The target is the phage gp6-like head-tail connector protein from Clostridia.

Target sequence: MNLYADYEYYTSTYKGNLAKEEFEKSIMKASAYVRRITFGRADDNMEMEEVKLAACSVCDLIANDEKVRSKHSGRAVTSENTDGYSVSYESGGNGETADDLLKRNIFDTLLLYLEPTRLLYMGVEL

Starting nanobody, numbered sequentially along its chain: EVQLVESGGGLVQPGGSLTLSCAASGFTVSEYWDAWYRQAPGKKRELVAGIFLFDIRNVMDSVKGRFTISRDNAKNSVYLQMNSLRAEDTAVYYCARSKDDDWFEDALDHWGQGTLVTVSS

Predicted complex (target, then binder):
């Protein structure tokens, strides 16, 4: 499977802040999202900035979520109702889990970068 | 185990319409990506349309504006609305469902017999 950004691009152009090991852990899954949603067209457009930026941005989301879940999971085990990002217990109306929120942010990011390209067709007529 | 059953194929004149259905069983109704593939005689199977999480959709270039994919989670079914059909759309159509973001070939480890669409005068 192709990776749509390397660490040099991630740090120098995207200006990302992940350590190399964190980036390498998450860039494969980030690239998988970009590949799937574009029907593989990203493989023929690897030089397109929108493809690279989408991969970098999703990589950040995955890696930072991993960090937050590790810290939050430890605290959630001890006190779920009052812990961390359980703001939903106070609002009562926000029923999204952390996993649902991550997926929503990933797809919002994919659309942000890729919707203006010819790599997505949203089922609209001519 | 997953079972996918395609239906709705048939013979149709150019410019006509068909609706293909894919009924899934053996999977939970949790959201995965669903897709339609087709294989014309003498050609490799190709991805035609997909529907992802949050009803994000994509279609191949040659069917843009003519084909629409949709999903009914209550019936655990996915549909392909095919309009303005052309002779080049003649193929056996297959549906597929991926458990996770598995790639193309892994997503095809289970599919049904397909349903034939013939577009001819």
């Amino acid at each position: 499977m192709n990776l749509y950004a390397d660490y040099e691009y991630y740090t120098s152009t995207y200006k990302g802040n992940l350590a190399k090991e964190e980036f390498e852990k998450s860039i494969m899954k980030a690239s998988a999202y970009v590949r799937r949603i574009t029907f593989g067209r990203a493989d023929d457009n690897m030089e397109m900035e929108e493809v690279k930026l989408a991969a970098c941005s999703v990589c950040d989301l995955i890696a930072n979520d991993e960090k937050v879940r590790s810290k939050h999971s430890g605290r959630a085990v001890t006190s779920e109702n009052t812990d961390g990002y359980s703001v939903s217990y106070e609002s009562g109306g926000n029923g999204e889990t952390a996993d649902d929120l991550l997926k929503r942010n990933i797809f919002d990011t994919l659309l942000l970068y890729l919707e203006p390209t010819r790599l997505l067709y949203m089922g609209v007529e001519l | 185990e997953v079972q996918l059953v395609e239906s709705g194929g048939g013979l149709v004149q150019p410019g006509g319409s068909l609706t293909l259905s894919c009924a899934a069983s053996g999977f939970t109704v949790s959201e995965y990506w669903d897709a339609w593939y087709r294989q014309a005689p003498g050609k490799k199977r190709e991805l035609v349309a997909g529907i992802f999480l949050f009803d994000i959709r994509n279609v191949m270039d040659s069917v843009k504006g003519r084909f629409t994919i949709s999903r009914d989670n209550a019936k655990n079914s996915v549909y392909l609305q095919m309009n303005s059909l052309r002779a080049e759309d003649t193929a056996v159509y297959y549906c597929a469902r991926s458990k996770d973001d598995d790639w193309f070939e892994d997503a095809l480890d289970h599919w049904g017999q397909g349903t034939l669409v013939t577009v001819s005068s």

All structures and outcomes here are computed predictions rather than measurements, and real binding may differ.

The first variant combines R57T in CDR2 with W103L in CDR3, and the modelled interface improves. Binder R57 only grazes target Y121 and M122, whereas threonine hydrogen-bonds to the M122 backbone. Leucine gives up the tryptophan's contact with target R36 and just reaches F39. Elsewhere, binder W33 gains contact with target F107, and binder M60 with target F39. The hydrogen bond may explain the gain, but neither change is tested alone. Both enter the template, the best design so far.

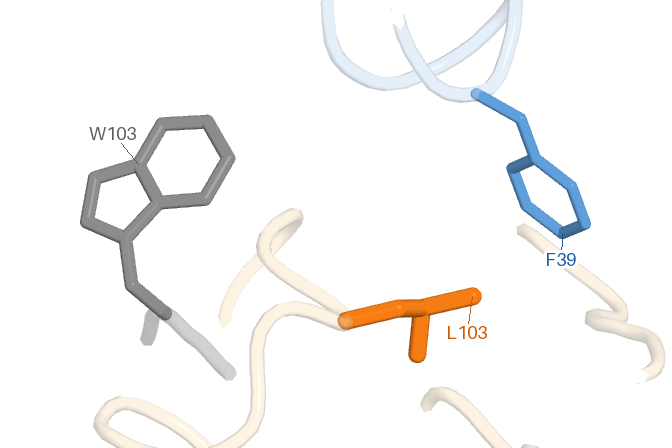
W103L beside target F39, with the old binder laid onto the new pose, the old side chain gray, the new one orange and the target blue. In every panel, a dashed line is a polar contact in that particular model; only those that persist from model to model count as bonds in the text.

With N58F in CDR2, predicted binding is far weaker. The template's asparagine hydrogen-bonds to target R41 and to the backbone of I37, L119 and Y121, while resting against F39 and L120. A phenyl ring cannot make those bonds and is probably too bulky for the site. The variant cannot be placed reliably on the target.

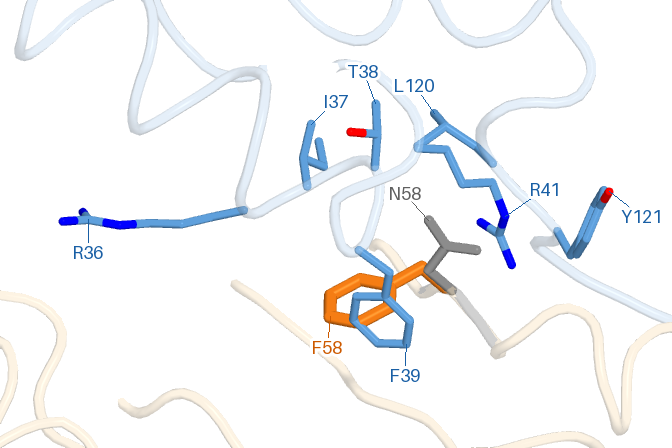
N58F laid onto the earlier pose, among target I37, F39, R41, L120 and Y121.

Pairing N58A with V59Y is predicted to be very harmful, and leaves the binding mode uncertain. Alanine removes the hydrogen-bonding amide, while tyrosine replaces a valine that lies against target Y121 and bonds to R41 through its backbone. Losing the amide may be enough, though the tyrosine could contribute.

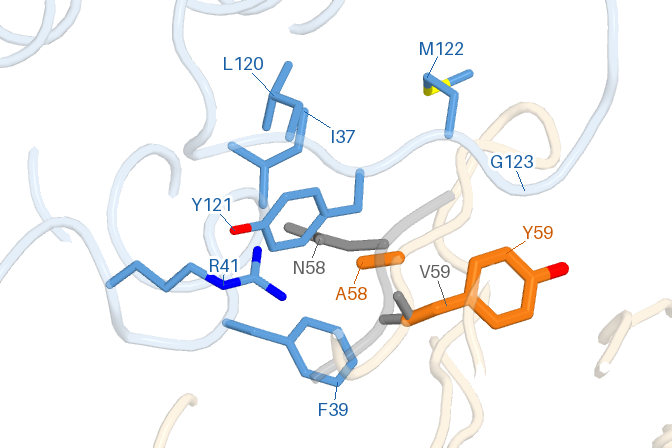
N58A and V59Y near target I37, F39, R41 and Y121.

A variant carrying I56V and N58M is predicted to bind far worse, with no dependable placement. Valine shortens a side chain that touches target I37, F107, L111 and M122. Methionine is flexible but cannot reproduce asparagine's hydrogen bonds, which again suggests that position 58 needs its polar group.

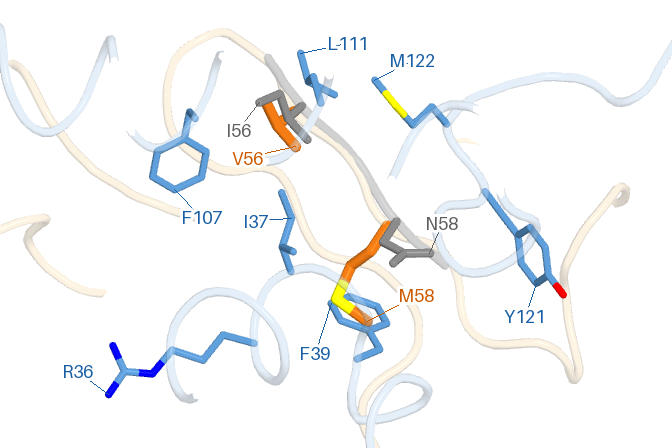
I56V and N58M laid onto the earlier pose, with target I37, F39, F107, L111 and Y121.

When F54E and I56W are made together, the modelled interface deteriorates sharply. Binder F54 lies along target K103, R104 and F107, and binder I56 occupies the neighbouring hydrophobic patch. Added charge or excess bulk could be responsible, but the new arrangement is too uncertain to tell.

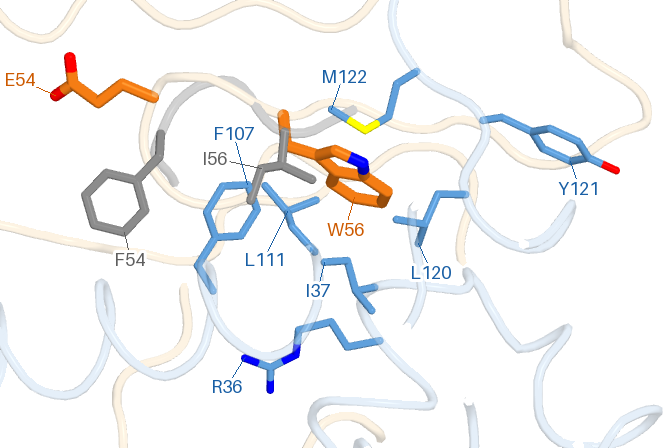
F54E and I56W with target I37, F107, L111 and M122.

I56K alone makes predicted binding much weaker, and no trustworthy complex emerges. The likely cause is the cost of removing water from a charged amine to bury it among target I37, F107, L111 and M122, none of which offers a countercharge.

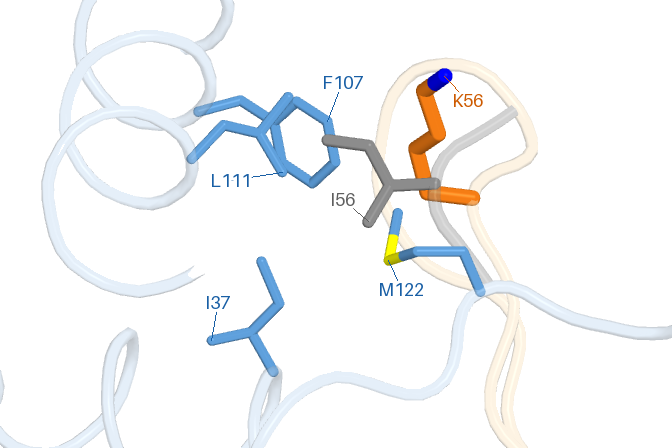
I56K among target I37, F107, L111 and M122.

The combination of E31K in CDR1 and I56V is predicted to be helpful. Binder E31 sits near the like charge of target D100, whereas lysine forms salt bridges with target D99 and D100. Valine keeps the contacts with target I37, F107 and L111 but no longer reaches M122. Binder F104 also meets target A32, while binder M60 leaves target F39. Turning repulsion into attraction is the plausible benefit, although it is not isolated. Both changes join the template.

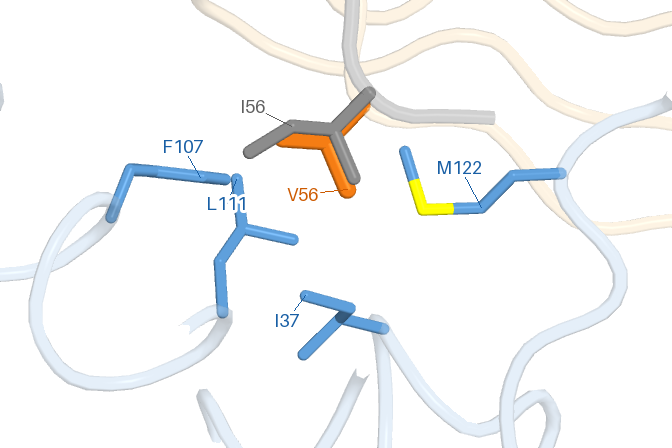
I56V among target I37, F107, L111 and M122.

With D34M in CDR1, the nanobody is predicted to bind better. Neither residue makes lasting contact with the target, so the effect is presumably indirect, perhaps through the shape of the loop. Neighbouring binder W33 gains target Y33 and I37, and binder M60 regains target F39. Binder F52, L103 and F104 lose contact with target R36, Y33 and A32, respectively. D34M is carried forward.

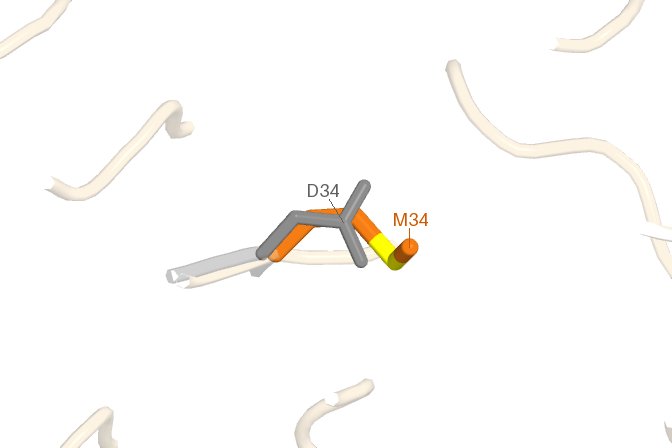
D34M, with no target residue close enough to be drawn.

F52Y in CDR2 is predicted to be strongly harmful. Phenylalanine nestles against target I37, F39 and F107. Tyrosine adds a hydrogen bond to the I37 backbone but loses F39, and binder W33 comes away from target Y33, R36 and I37. Accommodating the hydroxyl appears to disturb more packing than the new bond and other gained contacts can repay.

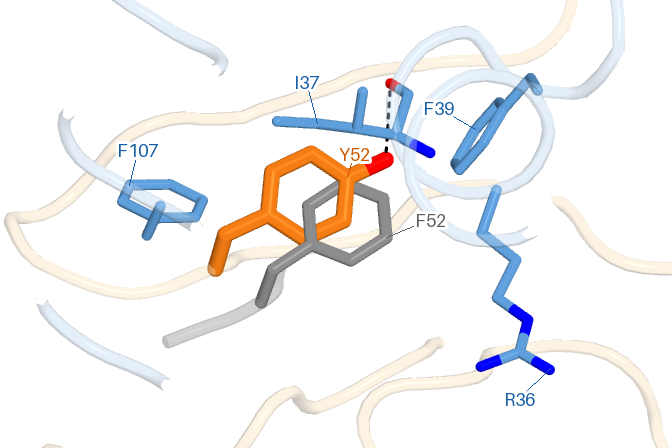
F52Y beside target R36, I37, F39 and F107.

Predicted binding is far weaker when F54H accompanies D102E. Histidine only brushes target R104, F107, D108 and L111, where phenylalanine sits firmly on K103, R104 and F107. In CDR3, glutamate preserves the aspartate's salt bridge with target R36. The looser fit at position 54 is thus the more visible suspect, though a cost from D102E cannot be excluded.

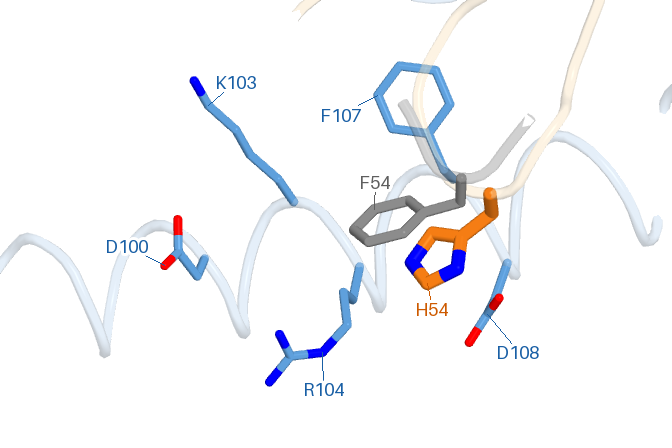
F54H near target K103, R104, F107 and D108.

L53N and T57I together cause the modelled interface to deteriorate greatly. Asparagine retains the leucine's contact with target F107 but loses K103. Isoleucine leans on target M122 and has no hydroxyl, although the threonine it replaces is only lightly engaged in this template. Binder D101 also loses its hydrogen bond to target Y33, and binder W33 leaves target I37. Either change could be responsible.

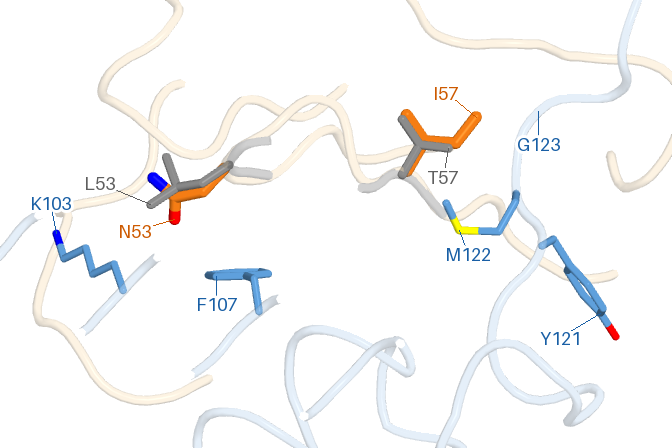
L53N and T57I with target K103, F107, Y121 and M122.

W33A with L53P is predicted to be harmless but no better, so the template stays. Alanine gives up the tryptophan's contacts with target Y33, R36, I37 and F107, while proline maintains those with K103 and F107. CDR3 may compensate, since binder D100 gains a backbone hydrogen bond to target R36 and binder D101 settles against target K103 and F107, though it loses hydrogen bonds of its own.

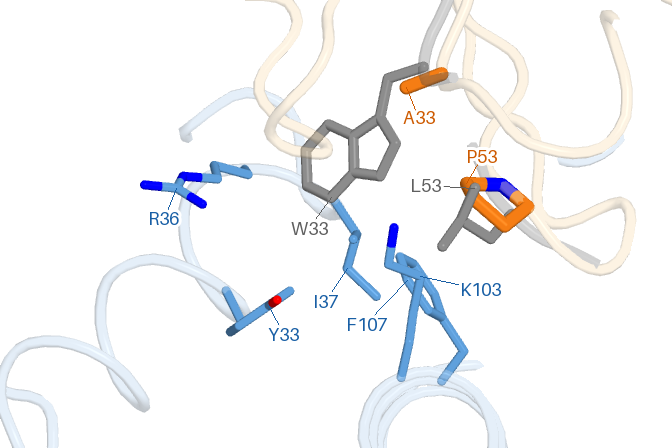
W33A and L53P with target Y33, R36, I37, K103 and F107.

The variant with V56Y and N58L is predicted to bind much worse. Tyrosine touches target F107 and L111, just as valine does. Leucine is close to asparagine in size, yet keeps only the contact with target F39 and none of the hydrogen bonds. This suggests that filling the space at position 58 is not enough.

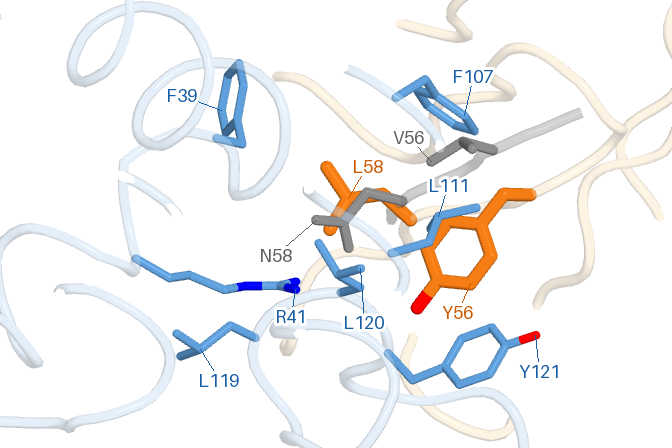
V56Y and N58L among target F39, R41, F107, L111 and Y121.

Introducing G50R and F52W makes the modelled interface deteriorate severely, leaving no well-defined arrangement. Binder G50 lies at the edge of target F39, which binder F52 also contacts. Both replacements are larger, so crowding there is a reasonable guess.

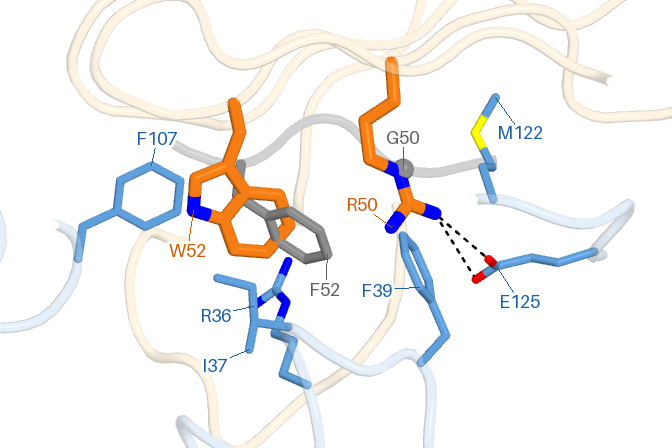
G50R and F52W near target R36, I37, F39 and F107.

In CDR3, D101R plus D102Y is predicted to be highly harmful, and the nanobody's position becomes uncertain. Binder D101 forms a salt bridge with target K103 and hydrogen bonds with Y33 and R36, while binder D102 pairs with target R36. Removing both acids and adding a positive charge probably spoils the match to this basic surface.

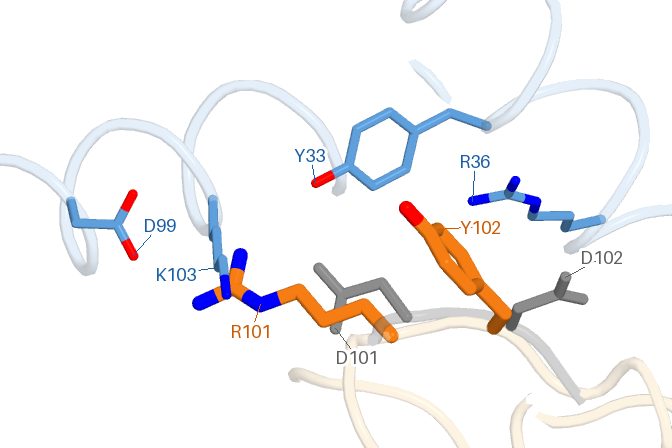
D101R and D102Y laid onto the earlier pose, with target Y33, R36, D99 and K103.

F54Q with F104D leaves predicted binding about the same, and neither change is kept. Glutamine stays against target R104 and F107 and adds a hydrogen bond to D108, which may offset losing K103. Binder F104 only skims target R35, so little seems to be lost when aspartate makes no lasting contact.

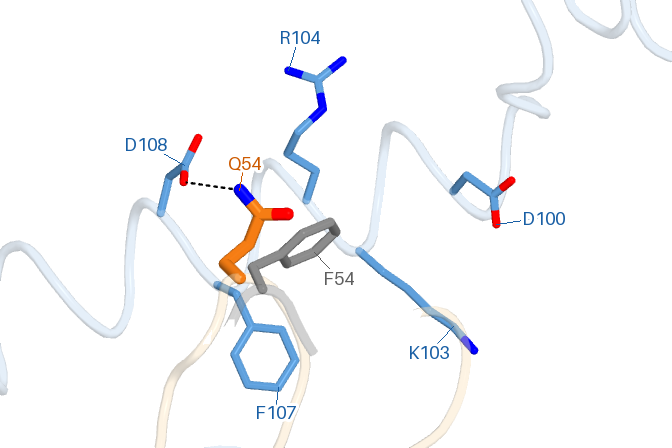
F54Q near target K103, R104, F107 and D108.

The best design overall carries E31K, D34M, I56V, R57T and W103L. It is predicted to bind far better than the start, and its interface is modelled with confidence.

Final sequence: EVQLVESGGGLVQPGGSLTLSCAASGFTVSKYWMAWYRQAPGKKRELVAGIFLFDVTNVMDSVKGRFTISRDNAKNSVYLQMNSLRAEDTAVYYCARSKDDDLFEDALDHWGQGTLVTVSS

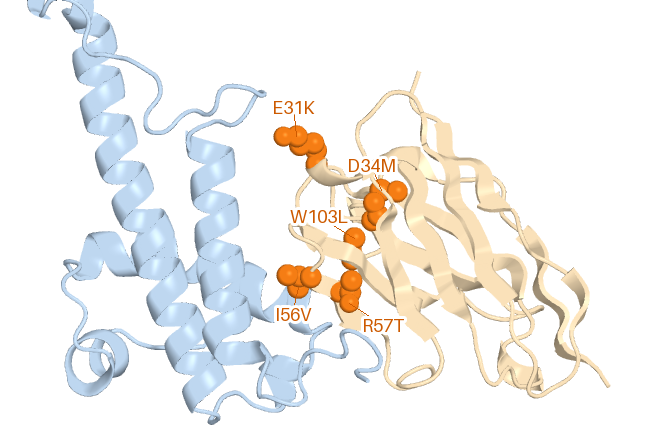
The whole final complex, with the target pale blue, the binder pale orange and side chains that differ from the start as orange spheres.

Against this target, the predictions favor an interface centred on CDR2. Binder position 58 is best served by asparagine, whose amide bonds to the target backbone and R41. Phenylalanine at 52 and a compact hydrophobic residue at 56 suit the patch formed by target I37, F39, F107 and L111. Position 53 accepts nonpolar leucine or proline, and 54 accepts phenylalanine or glutamine, each alternative seen only alongside another change. Binder L47, V59, M60, D61 and K64 extend the interface over target F39, R41 and Y121. Binder W33 makes broad contact but appears replaceable, at least together with L53P.

The predictions also favor matched charges, with acids at binder 101 and 102 facing target K103 and R36, and probably lysine at 31 near target D99 and D100. Methionine is preferred to aspartate at binder 34, and T57 with L103 to the starting pair. The changes to avoid are replacing N58, burying a charge at 56, adding a hydroxyl at 52, enlarging 50 and 52 together, and exchanging the acids at 101 and 102 for basic and aromatic residues.